The binder covered a largely hydrophobic helical stretch of its target, a DUF1569 domain-containing protein from an Acidobacteriota bacterium, along with the loops beside it. Every structure and binding outcome described here came from computation, and none was measured.

Target sequence: MKSLRDHATRQLIKQRLAGLTAEARPLWGKMDAAQMVCHLTDGILMASGDRPIDDRSDLVSRTVGKFMVLYVINIPKDVPTPSGLDQMQDGTRPGEFDADVRRLFDEMDRLSQLPDDHSWGSHPYFGPMSAREWKILGYKHMDHHLRQFGL

Starting binder, 66 residues in three helices: MSKKKKLVIRLLLQALPYLDPEERKIALEVIRELLEADDSDEEVDEEAEFFIAYMAEWLEEKKEEQ

Backbone model:
Amino acid sequence: MKSLRDHATRQLIKQRLAGLTAEARPLWGKMDAAQMVCHLTDGILMASGDRPIDDRSDLVSRTVGKFMVLYVINIPKDVPTPSGLDQMQDGTRPGEFDADVRRLFDEMDRLSQLPDDHSWGSHPYFGPMSAREWKILGYKHMDHHLRQFGL
Amino acid sequence: MSKKKKLVIRLLLQALPYLDPEERKIALEVIRELLEADDSDEEVDEEAEFFIAYMAEWLEEKKEEQ
């Protein structure tokens, strides 16, 4: 199981992101490359609790949804995005591209260094999440959007 | 036990034969937690229903691979 806990896994993600240009086009969806970088950082800050997103989870999403996405399937392409994470709505807007990429790298490393008993954020679909669960999902979220851009 | 809770448990039980040992252990722990938790009547959001559909499709694909 790949996880952002692992330094080797984070380095591979950074190498894939190094292939991204500001002009890159997605294979699906509406985000451009700059928006995607901000979207990934917003997700990391949600995990750390620095960008709280309302817990709208129910029994099904906290159980079946979380289990399937963490352990069984890739993140589906058509899962609705809450407005606070949606770059077309309230998600963080892009600044300078290289600076946004550097911030993403730094926040990914910072997340990996937070202790297990850190006050982790809740996920809008999966509810409360442990350190281990957030770092697994963090990898899957990165991988999903890198695939979206052919990386 | 609520109707949605019963459905979730049934889907997890049906998934067990198709999971590897580590995944199966996690699924059994989730089932145990569901059985032990207090029931609450919660409306399932339209977004959460996508996960039910994805699990059902995944199960059908696994059954067809046999």

Binder helices 1 and 2 lay against target residues from L59 to Y71. Helix 3 ran alongside them and reached the target loops carrying P80 and Y125. Each step was made on the current lead, initially this starting design, and compared with it.

## Step 1: F50T

F50T left predicted affinity about the same. The phenylalanine, in binder helix 3, had rested on target P80, while threonine found no lasting partner. That contact seemed dispensable, and the lead stayed unchanged.

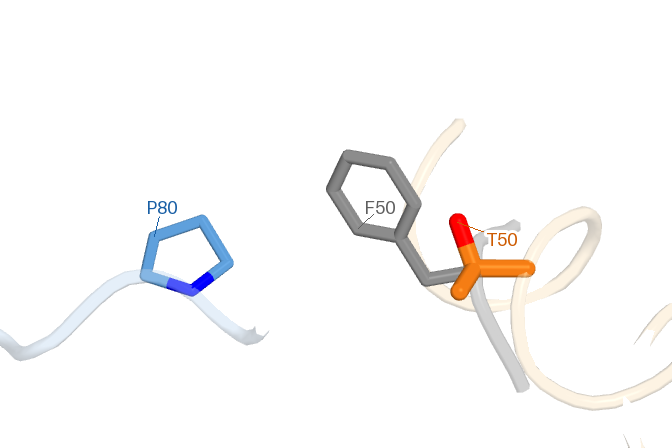
F50T near target P80, with the old side chain gray, the new one orange and target residues blue. Only one of the repeated predictions is pictured each time, with dashes for its possible hydrogen bonds; the description keeps to bonds found in a majority of the models.

## Step 2: V30R

V30R made the design less likely to bind, by the model, and was dropped. The valine in helix 2 had packed against target T63. With arginine, the binder could not be placed reliably, perhaps because a long, charged side chain fitted poorly in that space.

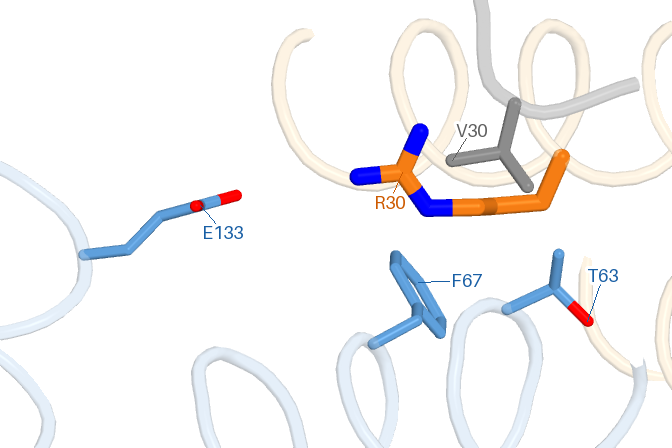
V30R with target T63, F67 and E133.

## Step 3: E42D+M55E

E42D+M55E came out behind in the prediction. Binder loop residue E42 had only grazed target L59, whereas M55 in helix 3 had packed on target M68. The variant had no dependable pose. Putting a charge against methionine is the likelier problem, though the two changes were not separated.

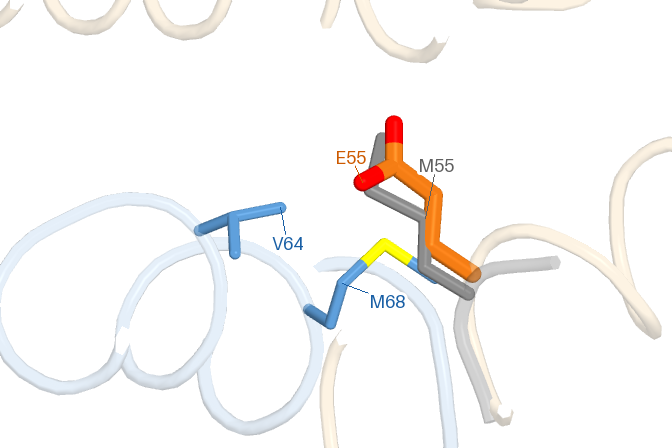
M55E with target V64 and M68.

## Step 4: I26G+M55L

The I26G+M55L variant was predicted to bind more weakly, and its position on the target was uncertain. I26 in helix 2 had lain against target F67 and Y71. Glycine removes that side chain and tends to destabilize helices, a harsher change than placing leucine by target M68, but this pair alone could not assign blame.

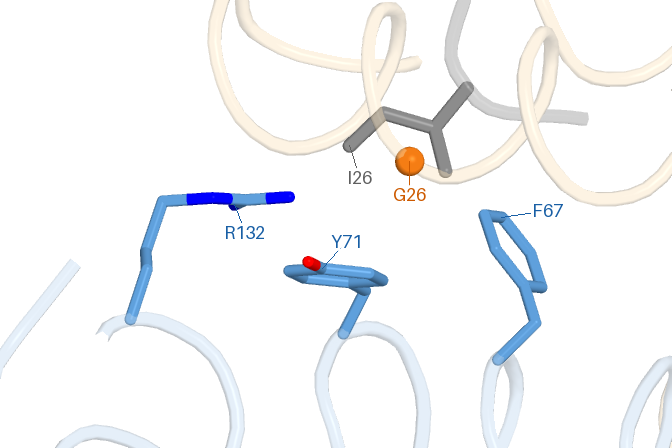
I26G with target F67, Y71 and R132.

## Step 5: E42H+D45Q

E42H+D45Q made no real difference in the prediction and was not kept. H42 had no persistent contact. Binder loop residue 45 traded its salt bridge with target R56 for a hydrogen bond to that residue's backbone, while retaining its backbone hydrogen bond to target D58. The salt bridge appeared replaceable.

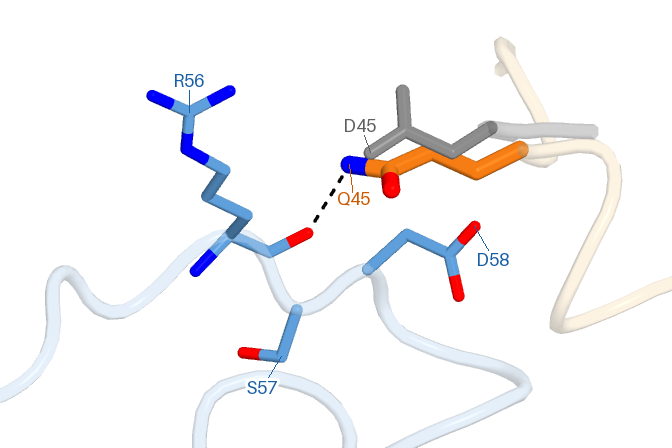
D45Q with target R56, S57 and D58.

## Step 6: V44R+A48I

V44R+A48I was expected to reduce affinity sharply. Binder loop residue V44 had brushed target D58, and A48 in helix 3 had sat just at the edge of target D58, V60 and S61. No reliable pose emerged. The larger side chains may have crowded this corner, but either could have been responsible.

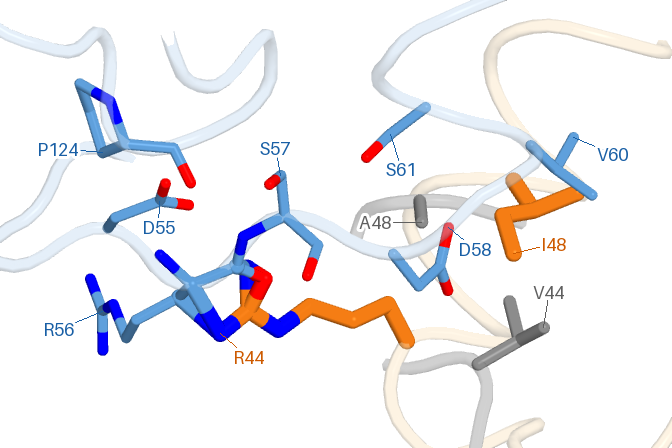
V44R+A48I amid target D55 to D58, V60, S61 and P124.

## Step 7: A48L

With A48L, the design was about as likely to bind as the current lead, by the model. Leucine packed on target V60, and the binder shifted. Helix 2 gained contacts with target T63 and V64, but binder V8, L34 and E47 lost theirs with target V60, L59 and Y125, respectively. The gains and losses seemingly cancelled, and alanine stayed.

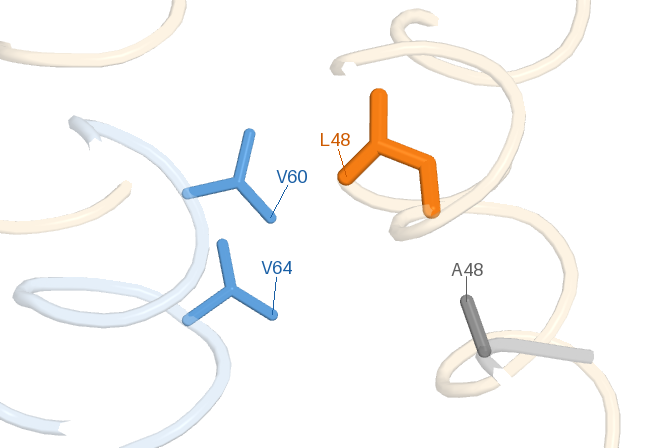
A48L with target V60 and V64, the old binder laid onto the new pose.

## Step 8: V30N+F51I

V30N+F51I fell far behind in the prediction, with no trustworthy pose. F51 in helix 3 had nestled among target S61, G65, V69, Y125 and F126, a site that isoleucine probably cannot fill as a flat ring does. Asparagine also put a polar group where binder V30 had met target T63, so both changes were suspect.

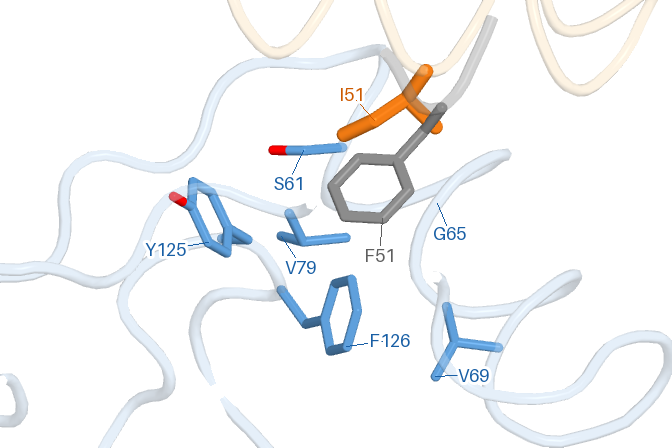
F51I with target S61, G65, V69, V79, Y125 and F126, the variant laid onto the earlier design's pose.

## Step 9: E47L+A48L

The model rated E47L+A48L much less likely to bind and could not settle on a placement. E47 in helix 3 had packed against target P80 and Y125. Since A48L alone had been tolerated, the trouble presumably lay with leucine at 47 or with the adjacent leucines together.

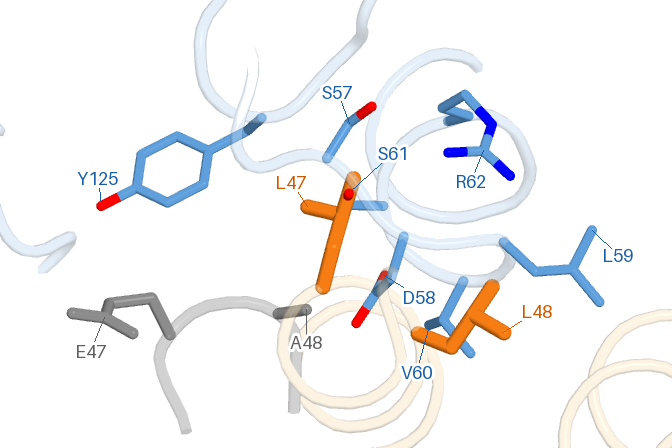
E47L+A48L with target S57 to R62 and Y125, the variant laid onto the earlier design's pose.

## Step 10: F50N

F50N was predicted to bind about as tightly as the current lead and was set aside. Like threonine, asparagine gave up the contact with target P80, while binder L12 picked up target V64. Again, position 50 did not seem to need its ring.

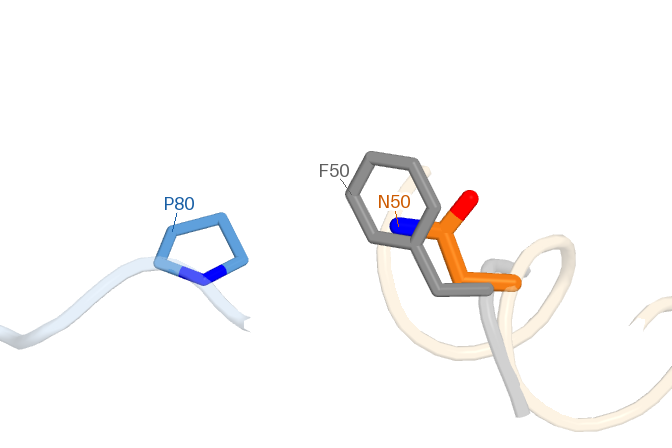
F50N near target P80.

## Step 11: D45S

D45S was expected to enhance affinity and became the current lead. Serine gave up the salt bridge to target R56, kept the backbone hydrogen bond to target D58 and hydrogen-bonded to D58 through its hydroxyl too. A short, neutral donor plausibly suited that acidic neighbor better than another carboxylate. Binder F50 also reached target P76 and D78, and L12 met target V64.

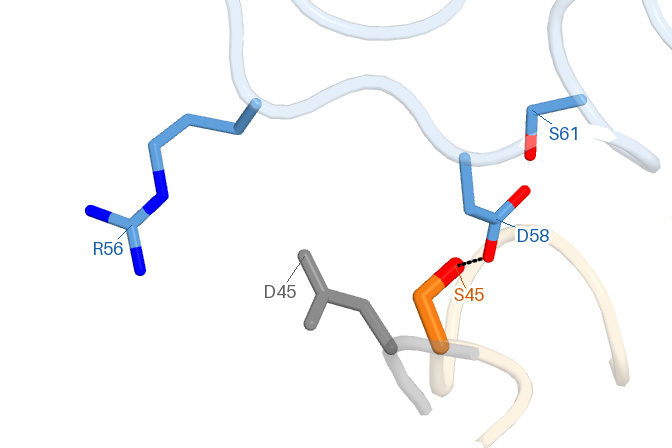
D45S with target R56, D58 and S61.

## Step 12: E23Q+I26R

E23Q+I26R came out ahead in the prediction and was carried forward. In helix 2, E23 had hardly reached target F67 and Y71, but Q23 packed on Y71 and hydrogen-bonded to its backbone. An amide can donate such a bond, which a carboxylate cannot. R26 preserved the packing on both target rings, though its charge sat near target R132. The new bond may explain the gain, but neither change was tried alone.

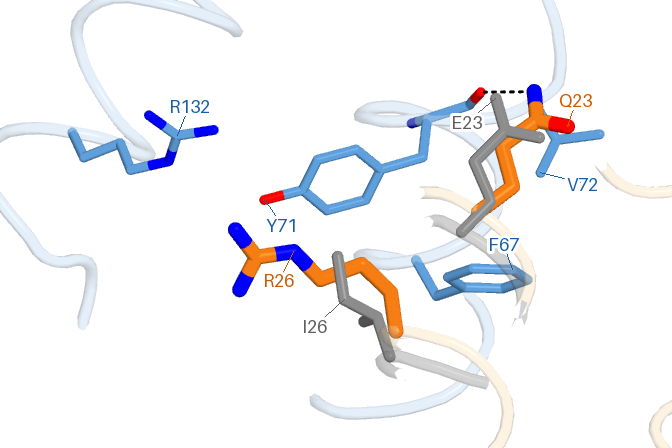
E23Q+I26R with target F67, Y71, V72 and R132.

## Step 13: E47I

The E47I design was predicted to bind more tightly and took over as the current lead. Glutamate had by now been touching only target Y125. Isoleucine packed on both Y125 and P80, and binder F50 regained target P80, although L34 lost target T63. A nonpolar side chain seemed to suit these rings, but the earlier leucine pair suggested that shape or neighbors mattered too.

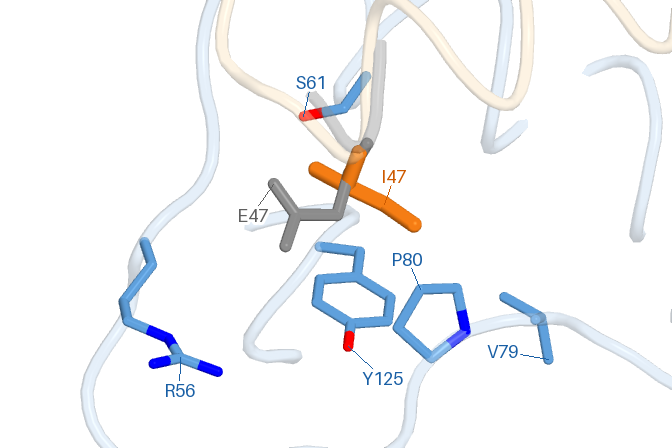
E47I with target R56, S61, V79, P80 and Y125.

## Step 14: D41E

D41E had no clear effect on expected affinity, so it was not adopted. The binder loop aspartate had skimmed target L59, and the longer glutamate formed a salt bridge with target R62. Such pairs often add little when exposed to water, which may have applied here.

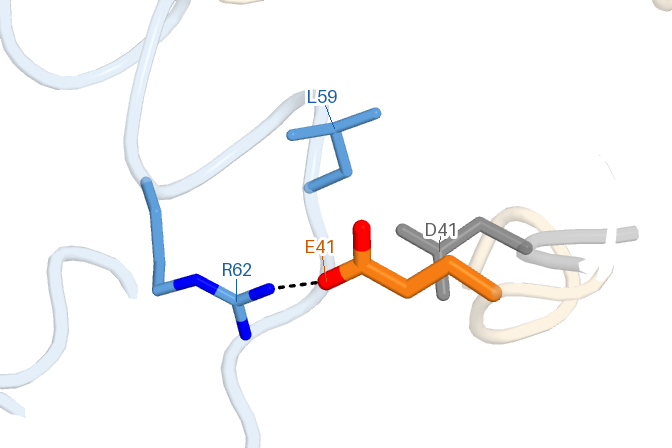
D41E with target L59 and R62.

## Step 15: S45P+I47V

S45P+I47V was expected to reduce affinity and was discarded. Proline, which lacks both a backbone NH and a hydroxyl, merely packed on target D58 where serine had hydrogen-bonded. The shorter valine held target Y125 but no longer reached P80. Either loss could have outweighed the small packing gains elsewhere.

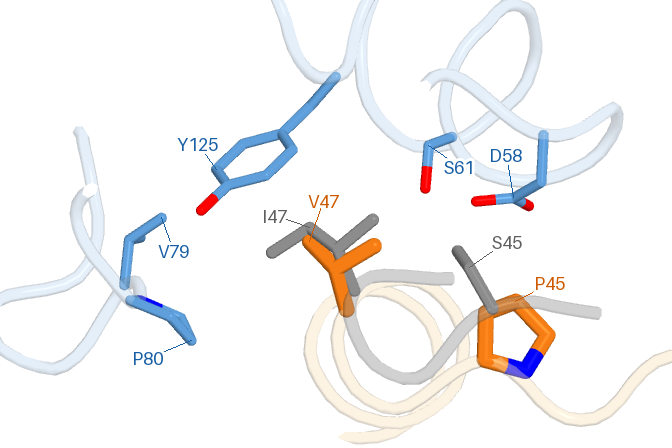
S45P+I47V with target D58, S61, V79, P80 and Y125.

## Step 16: R26Q

R26Q finished level with the current lead in the prediction, and arginine stayed. Glutamine still packed on target F67 and Y71 and removed the like charge near target R132, while binder F50 slipped off target P80. Covering the rings apparently mattered more than charge at position 26.

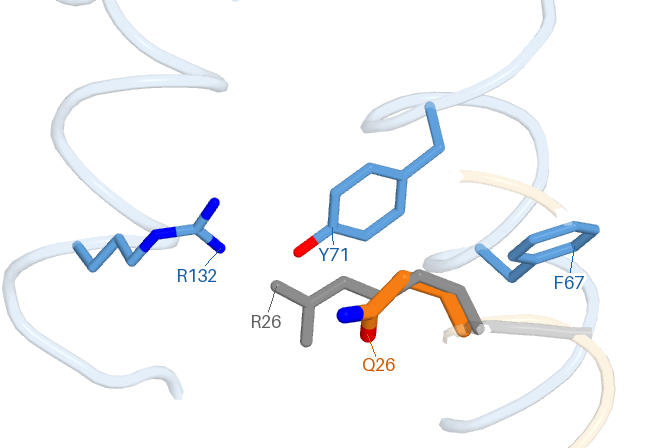
R26Q with target F67, Y71 and R132.

## Step 17: A37M

A37M was predicted to weaken binding and was left out. At this binder loop position, alanine and methionine both packed on target L59, and target T63 simply swapped binder E33 for L34 as a partner. These contacts did not explain the decline.

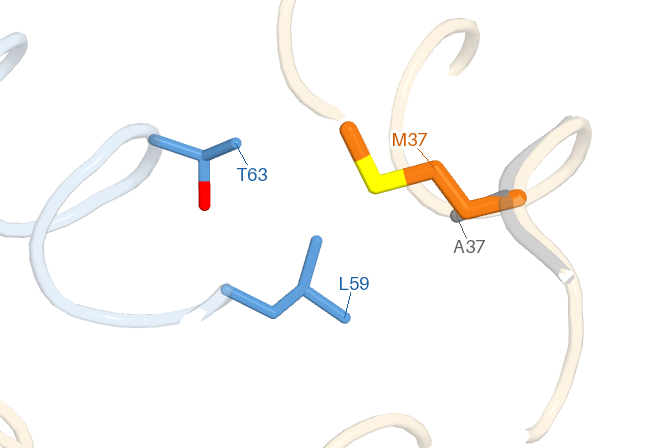
A37M with target L59 and T63.

## Step 18: F50M+M55L

F50M+M55L made the design more likely to bind, by the model, and both substitutions were kept. M50 retained target D78 and P80 but released P76 and V79, and L55 retained target M68 but released V64. Meanwhile, binder Y54 gained a hydrogen bond to target D78 and packing on V79, and L19 returned to target F67. The new side chains may have let their neighbors settle better, though their separate contributions were unknown. This result also made glycine the likelier culprit in step 4.

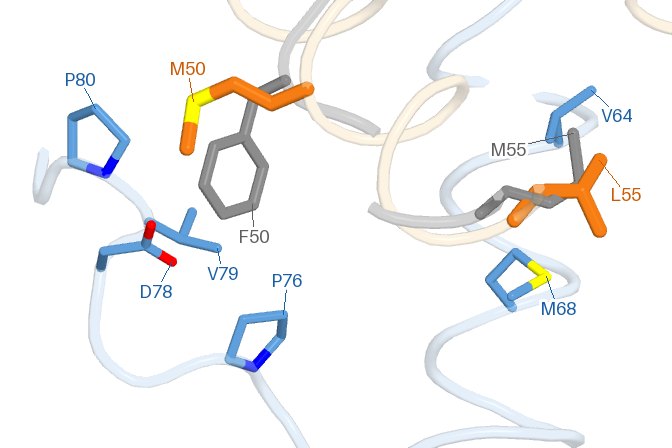
F50M+M55L with target V64, M68, P76, D78, V79 and P80.

## The resulting design

The best design overall carried E23Q+I26R+D45S+E47I+F50M+M55L. It came out far ahead of the start in the prediction, with a confidently modelled interface.

Final sequence: MSKKKKLVIRLLLQALPYLDPEQRKRALEVIRELLEADDSDEEVSEIAEMFIAYLAEWLEEKKEEQ

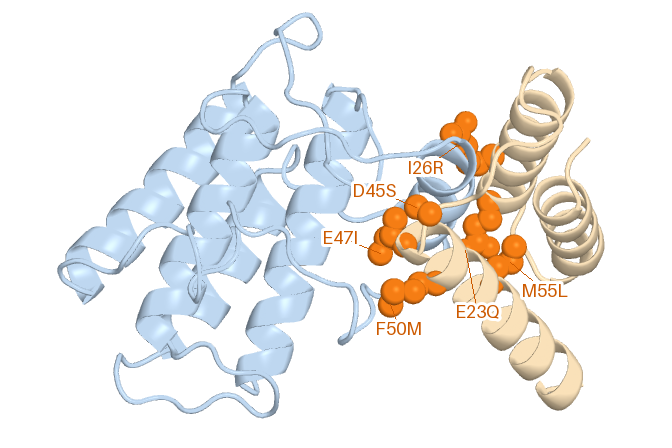
The final complex, with the target pale blue, the binder pale orange and side chains that differ from the start as orange spheres.

## What this target wants

The predictions favored a hydrophobic center in binder helix 3: F51 against target G65, V69 and F126, L55 on target M68, and isoleucine at 47 against target Y125. Binder Y54 and W58 extended this surface toward target I73, though neither was varied. In helix 2, the favored designs kept valine at 30 and a side chain at 26 long enough to cover target F67 and Y71.

At the edges, the model favored neutral hydrogen-bond donors: serine at binder 45 for target D58 and, with less direct evidence, glutamine at 23 for the backbone of target Y71. Binder position 50 was permissive, and an extra salt bridge from 41 brought no predicted benefit.

The predictions argued against arginine at binder 30 and methionine at 37. Paired substitutions also counselled caution with glycine at 26, proline at 45, an acid at 55, loss of the ring at 51, and added bulk at 48 alongside changes at 44 or 47.